The starting design was a nanobody of 121 residues, set against a bacterial PqqD family protein.

Target: MEFKRHVKWRTEKFGAVIFETLKEKLFITNDIGADILKGIGEGKAADEIVRELAEIYNCDKAVIQKDVNEYIASLTQNGIIAGETE

Starting design: QVQLQESGGGLVQPGGSLRLSCAASGRTSSYNIMSWFRQAPGKEREFVAVAFRDDDEPFYADSVQGRFTVSRDDAKNTVYLQMNSLKPEDTAVYYCAIIIPLFSSKDYYYWGQGTQVTVSS

The two are predicted to dock like this:
Amino acid sequence: MEFKRHVKWRTEKFGAVIFETLKEKLFITNDIGADILKGIGEGKAADEIVRELAEIYNCDKAVIQKDVNEYIASLTQNGIIAGETE
Amino acid sequence: QVQLQESGGGLVQPGGSLRLSCAASGRTSSYNIMSWFRQAPGKEREFVAVAFRDDDEPFYADSVQGRFTVSRDDAKNTVYLQMNSLKPEDTAVYYCAIIIPLFSSKDYYYWGQGTQVTVSS
């Protein structure tokens, strides 16, 4: 997974902001979403991101797995990352 | 609850300038993300500009980059939009919004009522 070229993003104190420059769409997220975006920017796979978040937040992997997969799917559908279609 | 009130709209000739203001009032005393959107007749509401606290870099729609400047007064919870070099294509109702960052659900927006900007010869 990787960010598409027409995407600008950065972390903020509240979480993160994403600006998709072709459609000019703004996407805002909190600290959890920001951690997912950082993992994507570091070239991590979804499974690795889930494992890391489960440890950071001391919670059930199954819960985090669902939330991470849904957010990644949303990012893909909105043209933010090069998406998994398989 | 939060209420947003835009002001400063009006009729202006092409090449002219306007300054919009939007004051937030209500339960909370600070917001990290204040923004402007606009909607022309028959079109969808579109992004114009967003301002962040602490002088973090704003984002602009490409169509207004270099002509519009968003700024804010955090003590007053007020966002401004300085619109220069106005074009007929800028004619729209301009909406102020506060965006609440969420992780896994829809972003939550507080919207103002809008102020009309008309750019016409």

With each chain numbered sequentially, the binder's CDR2 lay across the target's strands. Binder F59 rested on target K8, R10, V17 and F19, and binder F52 on target F14 and V17. CDR3 ran past target I28 and T29 and placed F103 against the helical residues I32, G33, I36, D67 and Y71.

Every structure and binding outcome here was computed, and none was measured. Each design was made from, and compared with, the best one so far, which we will call the template.

For this binder, S104P in CDR3 was predicted to be about binding-neutral. The serine had no stable partner, whereas the proline touched target D67, E70 and Y71. Binder P101 meanwhile lost target F14, which may have offset the gain. The template was unchanged.

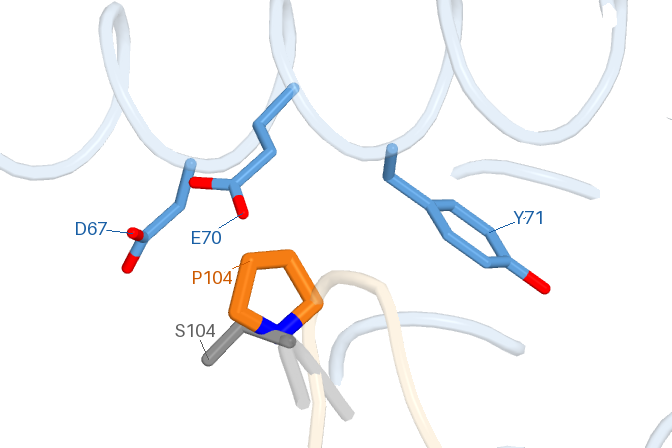
S104P beside target D67, E70 and Y71, with the old side chain gray, the new one orange and target residues blue. Dashes in these pictures mark polar contacts in a single prediction; a bond that most other predictions lack is treated as absent in the text.

V50F likely made the nanobody a far looser binder than the template. The CDR2 valine had sat against target L26, and with phenylalanine there, no reliable binding arrangement emerged. The ring was probably too large for the space, and valine stayed.

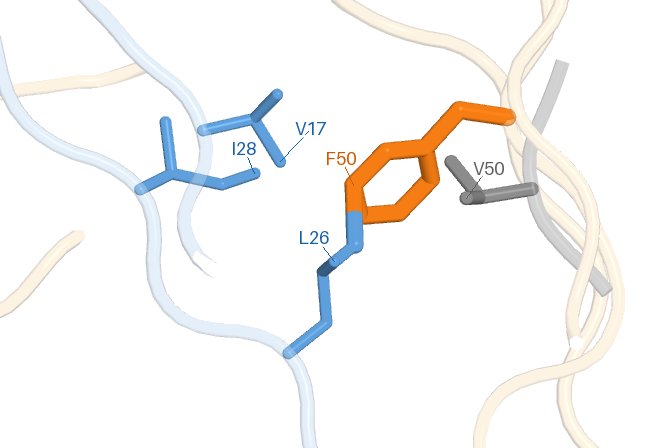
V50F with target V17, L26 and I28.

The variant F52N+D56T gave a large loss of predicted affinity. Binder F52 had covered target F14 and V17, while D56 lay near the like-charged target E12. The variant could not be placed with confidence and was dropped. Losing the hydrophobic ring was a plausible cause, though the replacements were not tested separately.

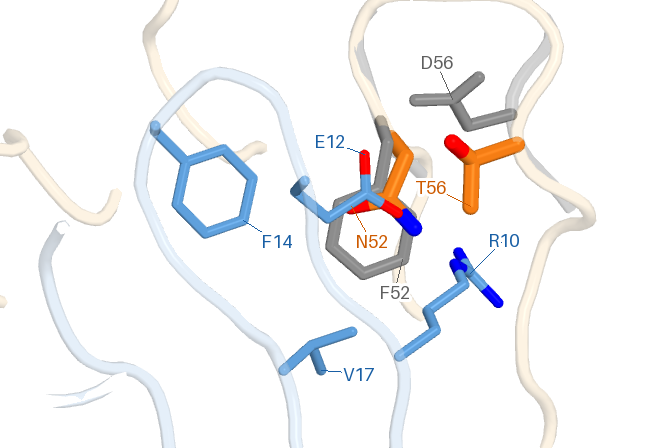
F52N+D56T laid onto the earlier design's pose, with target R10, E12, F14 and V17.

F59R, compared with the template, produced much looser modelled binding, with no dependable pose. The phenylalanine had lain among target V17, F19, K8 and R10. Arginine presumably gave up hydrophobic packing while bringing positive charge to an already basic patch. It was not kept.

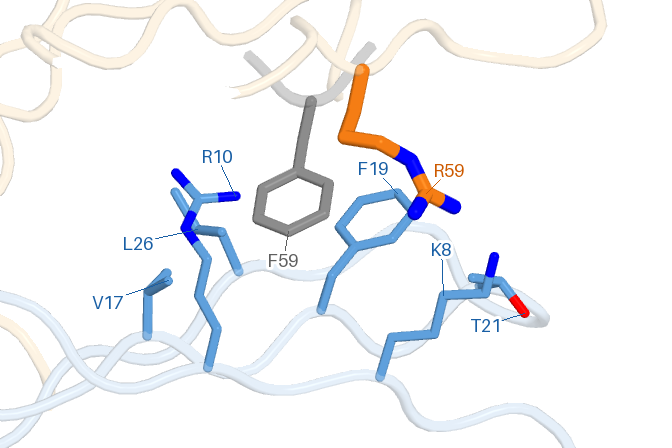
F59R with target K8, R10, V17, F19, T21 and L26.

Next came F59W+Y109I, which in the model appeared to impair binding severely. The pose became uncertain, and the pair was set aside. Binder Y109 in CDR3 had only grazed target L26, so suspicion fell on fitting a larger ring into the well-packed F59 site, although either replacement could have contributed.

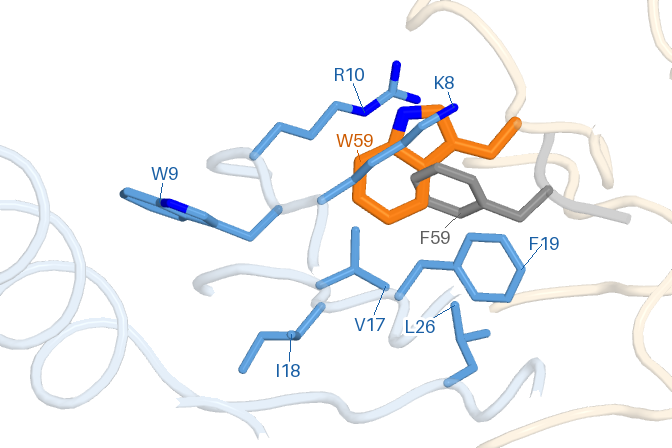
F59W with target K8, W9, R10, V17, I18, F19 and L26.

On the matter of P101V, predicted binding suffered badly. This CDR3 proline had met target F14, I28 and T29, and the valine design found no convincing placement. Proline restricts the backbone, so it may have been shaping the loop as well as supplying contact surface. It remained in the template.

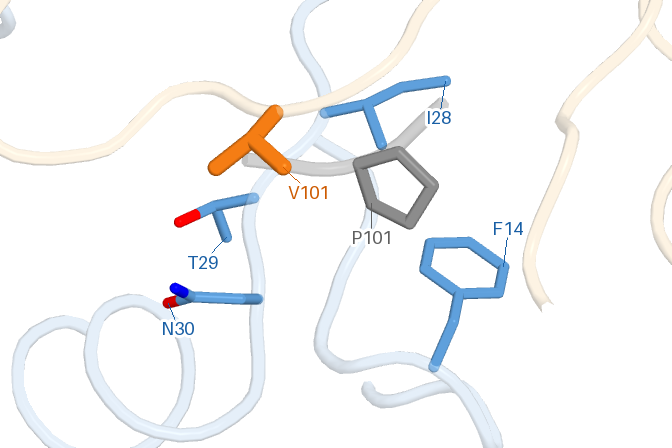
P101V with target F14, I28, T29 and N30.

For this binder, F103W was predicted to hinder binding. Tryptophan kept target I32, I36, D67 and Y71 but lost G33. Farther away, binder N32 left target F14, and the salt bridge from binder D54 to target K13 disappeared. The bigger ring may have nudged the whole nanobody out of position, and it was not adopted.

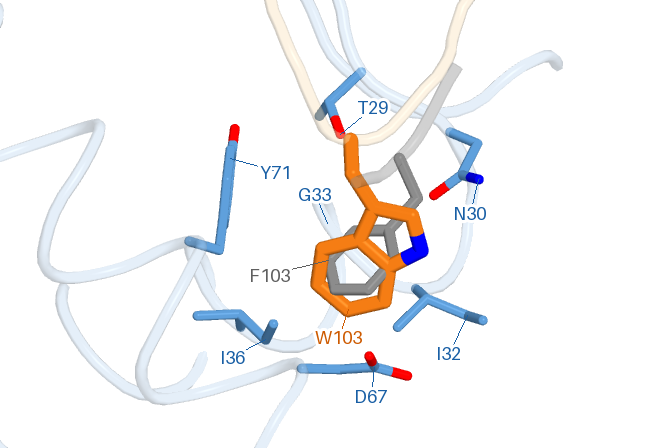
F103W with target T29, N30, I32, G33, I36, D67 and Y71.

F52M+I99Y likely left the binder far looser than the template. It put a flexible chain where a ring had met target F14 and V17, and a bulky tyrosine where CDR3's isoleucine had met target I28. With no trustworthy pose, the blame could not be divided, and neither replacement went forward.

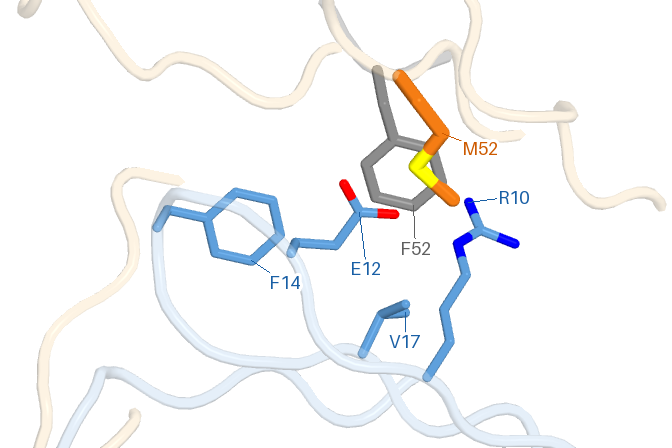
F52M laid onto the earlier design's pose, with target R10, E12, F14 and V17.

The variant F59D brought a steep drop in predicted affinity and no settled pose. Aspartate might seem a match for target K8 and R10, but it offers little to V17 and F19. Since both charges had fared badly here, the site seemed to depend on hydrophobic packing. Phenylalanine stayed.

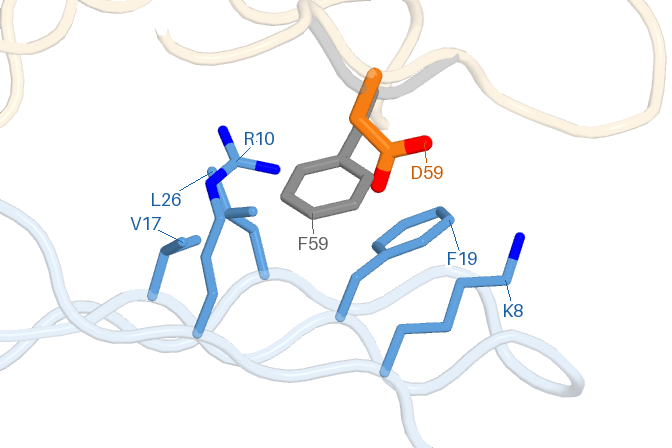
F59D laid onto the earlier design's pose, with target K8, R10, V17, F19 and L26.

F103S produced tighter computed binding than the template. Serine gave up the ring's contacts with the helices and only brushed target T29 and N30, and binder N32 and P101 lost target F14. However, P101 gained target N30, while binder S104 made a backbone hydrogen bond to target T29 and touched Y71. Removing the ring apparently let the loop settle differently. This became the template.

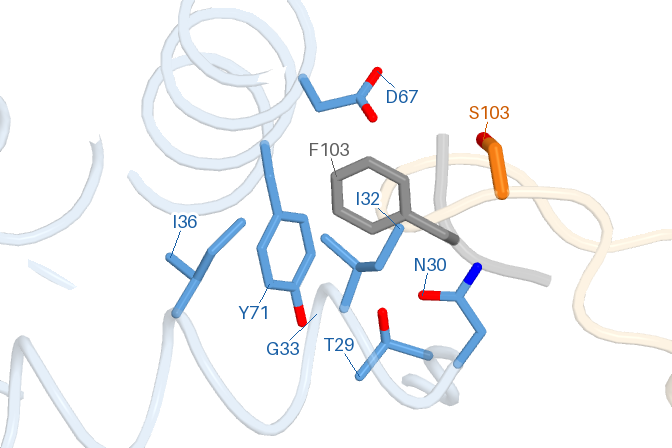
F103S with target T29, N30, I32, G33, I36, D67 and Y71.

S104P was then modelled on this new template, and it appeared to enhance binding. Proline kept the serine's backbone hydrogen bond to target T29 and its contact with Y71, and added N30, I32, G33, I36 and D67. This was largely the surface F103 had occupied, which probably explains why a once neutral replacement now helped. It was carried forward.

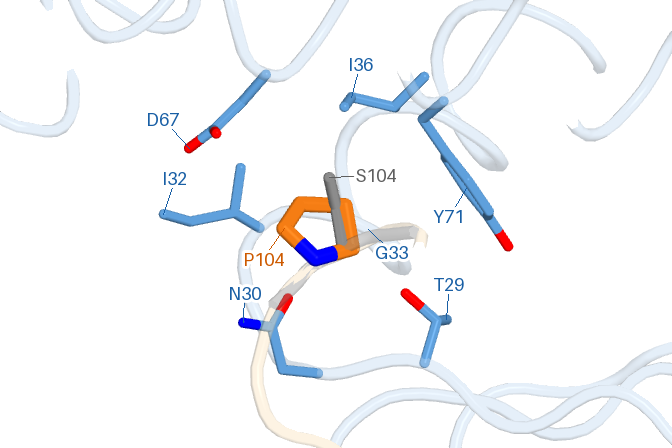
S104P with target T29, N30, I32, G33, I36, D67 and Y71.

With F52L+S103R, predicted binding suffered heavily. Arginine formed a salt bridge to target D67, and binder S63 gained hydrogen bonds to target E24. Leucine, though, held target F14 while trading V17 for E12. The new polar contacts may not have repaid the lost ring, or arginine may have disturbed the loop. The pair was discarded.

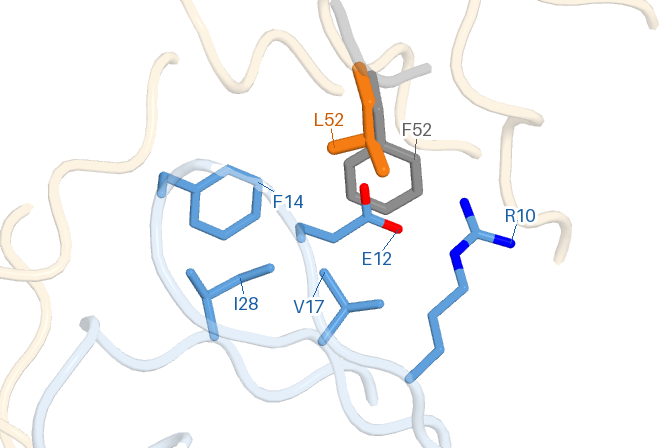
F52L with target R10, E12, F14, V17 and I28.

For this binder, P104I was expected to hinder binding greatly. Isoleucine retained the backbone bond to target T29 and touched I32, D67 and Y71, but lost N30, G33 and I36. Binder P101 also came away from target T29 and N30. Proline's compact, rigid ring seemed to matter more than hydrophobicity alone, and it stayed.

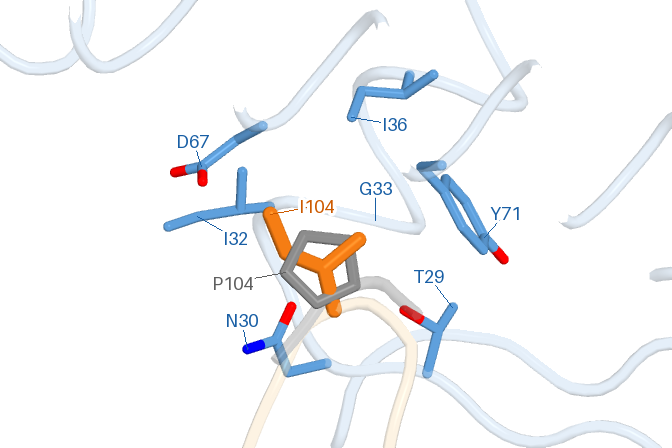
P104I with target T29, N30, I32, G33, I36, D67 and Y71.

D107T likely made a tighter binder than the template. The CDR3 aspartate had leaned on target I28, whereas threonine hydrogen-bonded to that residue's backbone. A neutral side chain plausibly suited this hydrophobic neighbor better. Although binder D54 lost its salt bridge to target K13, the design became the template.

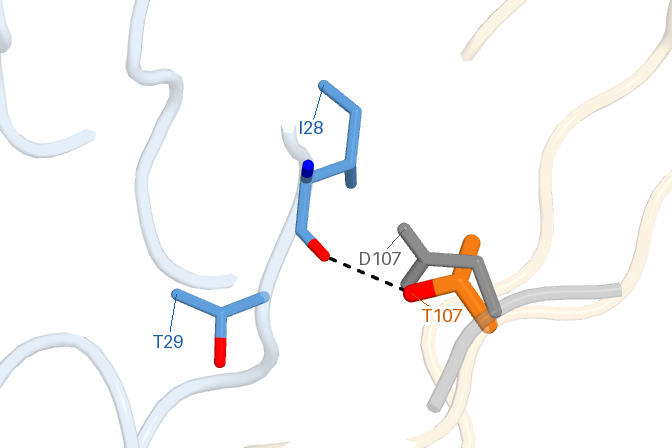
D107T with target I28 and T29.

The variant I33V+D56S gave a gain in predicted affinity. In CDR1, valine touched target F14 and I28, where the template's isoleucine reached only F14. In CDR2, serine exchanged a like-charge encounter with target E12 for a hydrogen bond. Binder N32 regained target F14, and the salt bridge from binder D54 to target K13 returned. Either replacement could have been responsible, and both were kept.

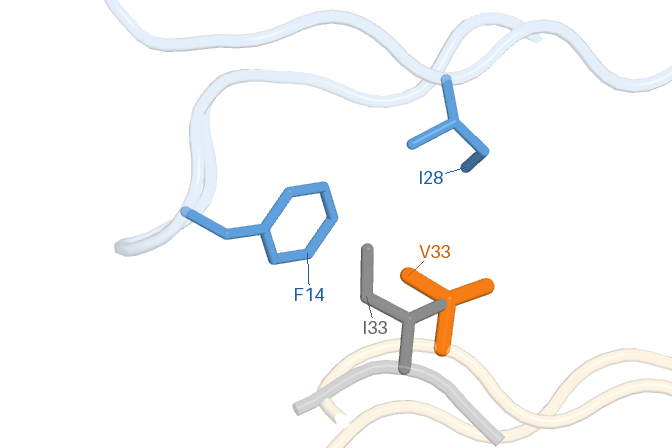
I33V with target F14 and I28.

E57T+P101V produced looser modelled binding than the template. In CDR2, threonine preserved the backbone hydrogen bond to target R10, and valine met target I28, T29 and N30 as proline had. Yet binder P104 slipped off target G33 and I36, and binder F59 lost target K8. A change in loop shape would fit the earlier P101V result, though E57T could have contributed. Neither was retained.

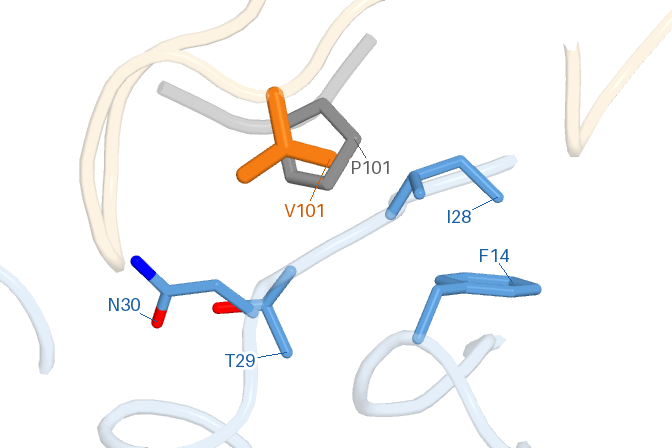
P101V with target F14, I28, T29 and N30.

The best design overall therefore carried I33V+D56S+F103S+S104P+D107T. It was predicted to bind far better than the start, with a confidently modelled interface.

Final design: QVQLQESGGGLVQPGGSLRLSCAASGRTSSYNVMSWFRQAPGKEREFVAVAFRDDSEPFYADSVQGRFTVSRDDAKNTVYLQMNSLKPEDTAVYYCAIIIPLSPSKTYYYWGQGTQVTVSS

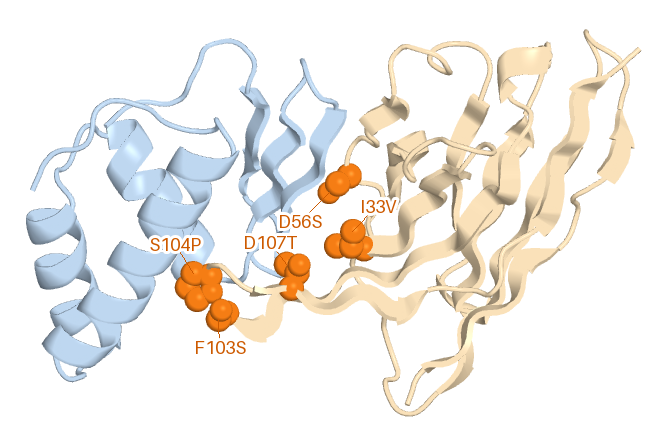
The final complex, with the target pale blue, the binder pale orange and side chains that differ from the start as orange spheres.

What, then, did this target want? On its strands and the adjoining loop, the predictions favored phenylalanine at binder position 59, over target K8, R10, V17 and F19, and a small valine at 50, against target L26. They also favored keeping phenylalanine at 52, over target F14 and V17, though it was only ever replaced alongside another residue.

Toward the helices, they favored a shaped CDR3: proline at 101 along target I28 to N30, a small serine at 103, and proline at 104, bonded through its backbone to target T29 and nestled against I32, G33, I36, D67 and Y71. At the edges, they favored neutral threonine at 107 near target I28 and, as a pair, valine at 33 near target F14 and serine at 56 near target E12.

The things to avoid, by these predictions, were charge at binder position 59, large rings at 50 or 103, and branched side chains in place of either proline.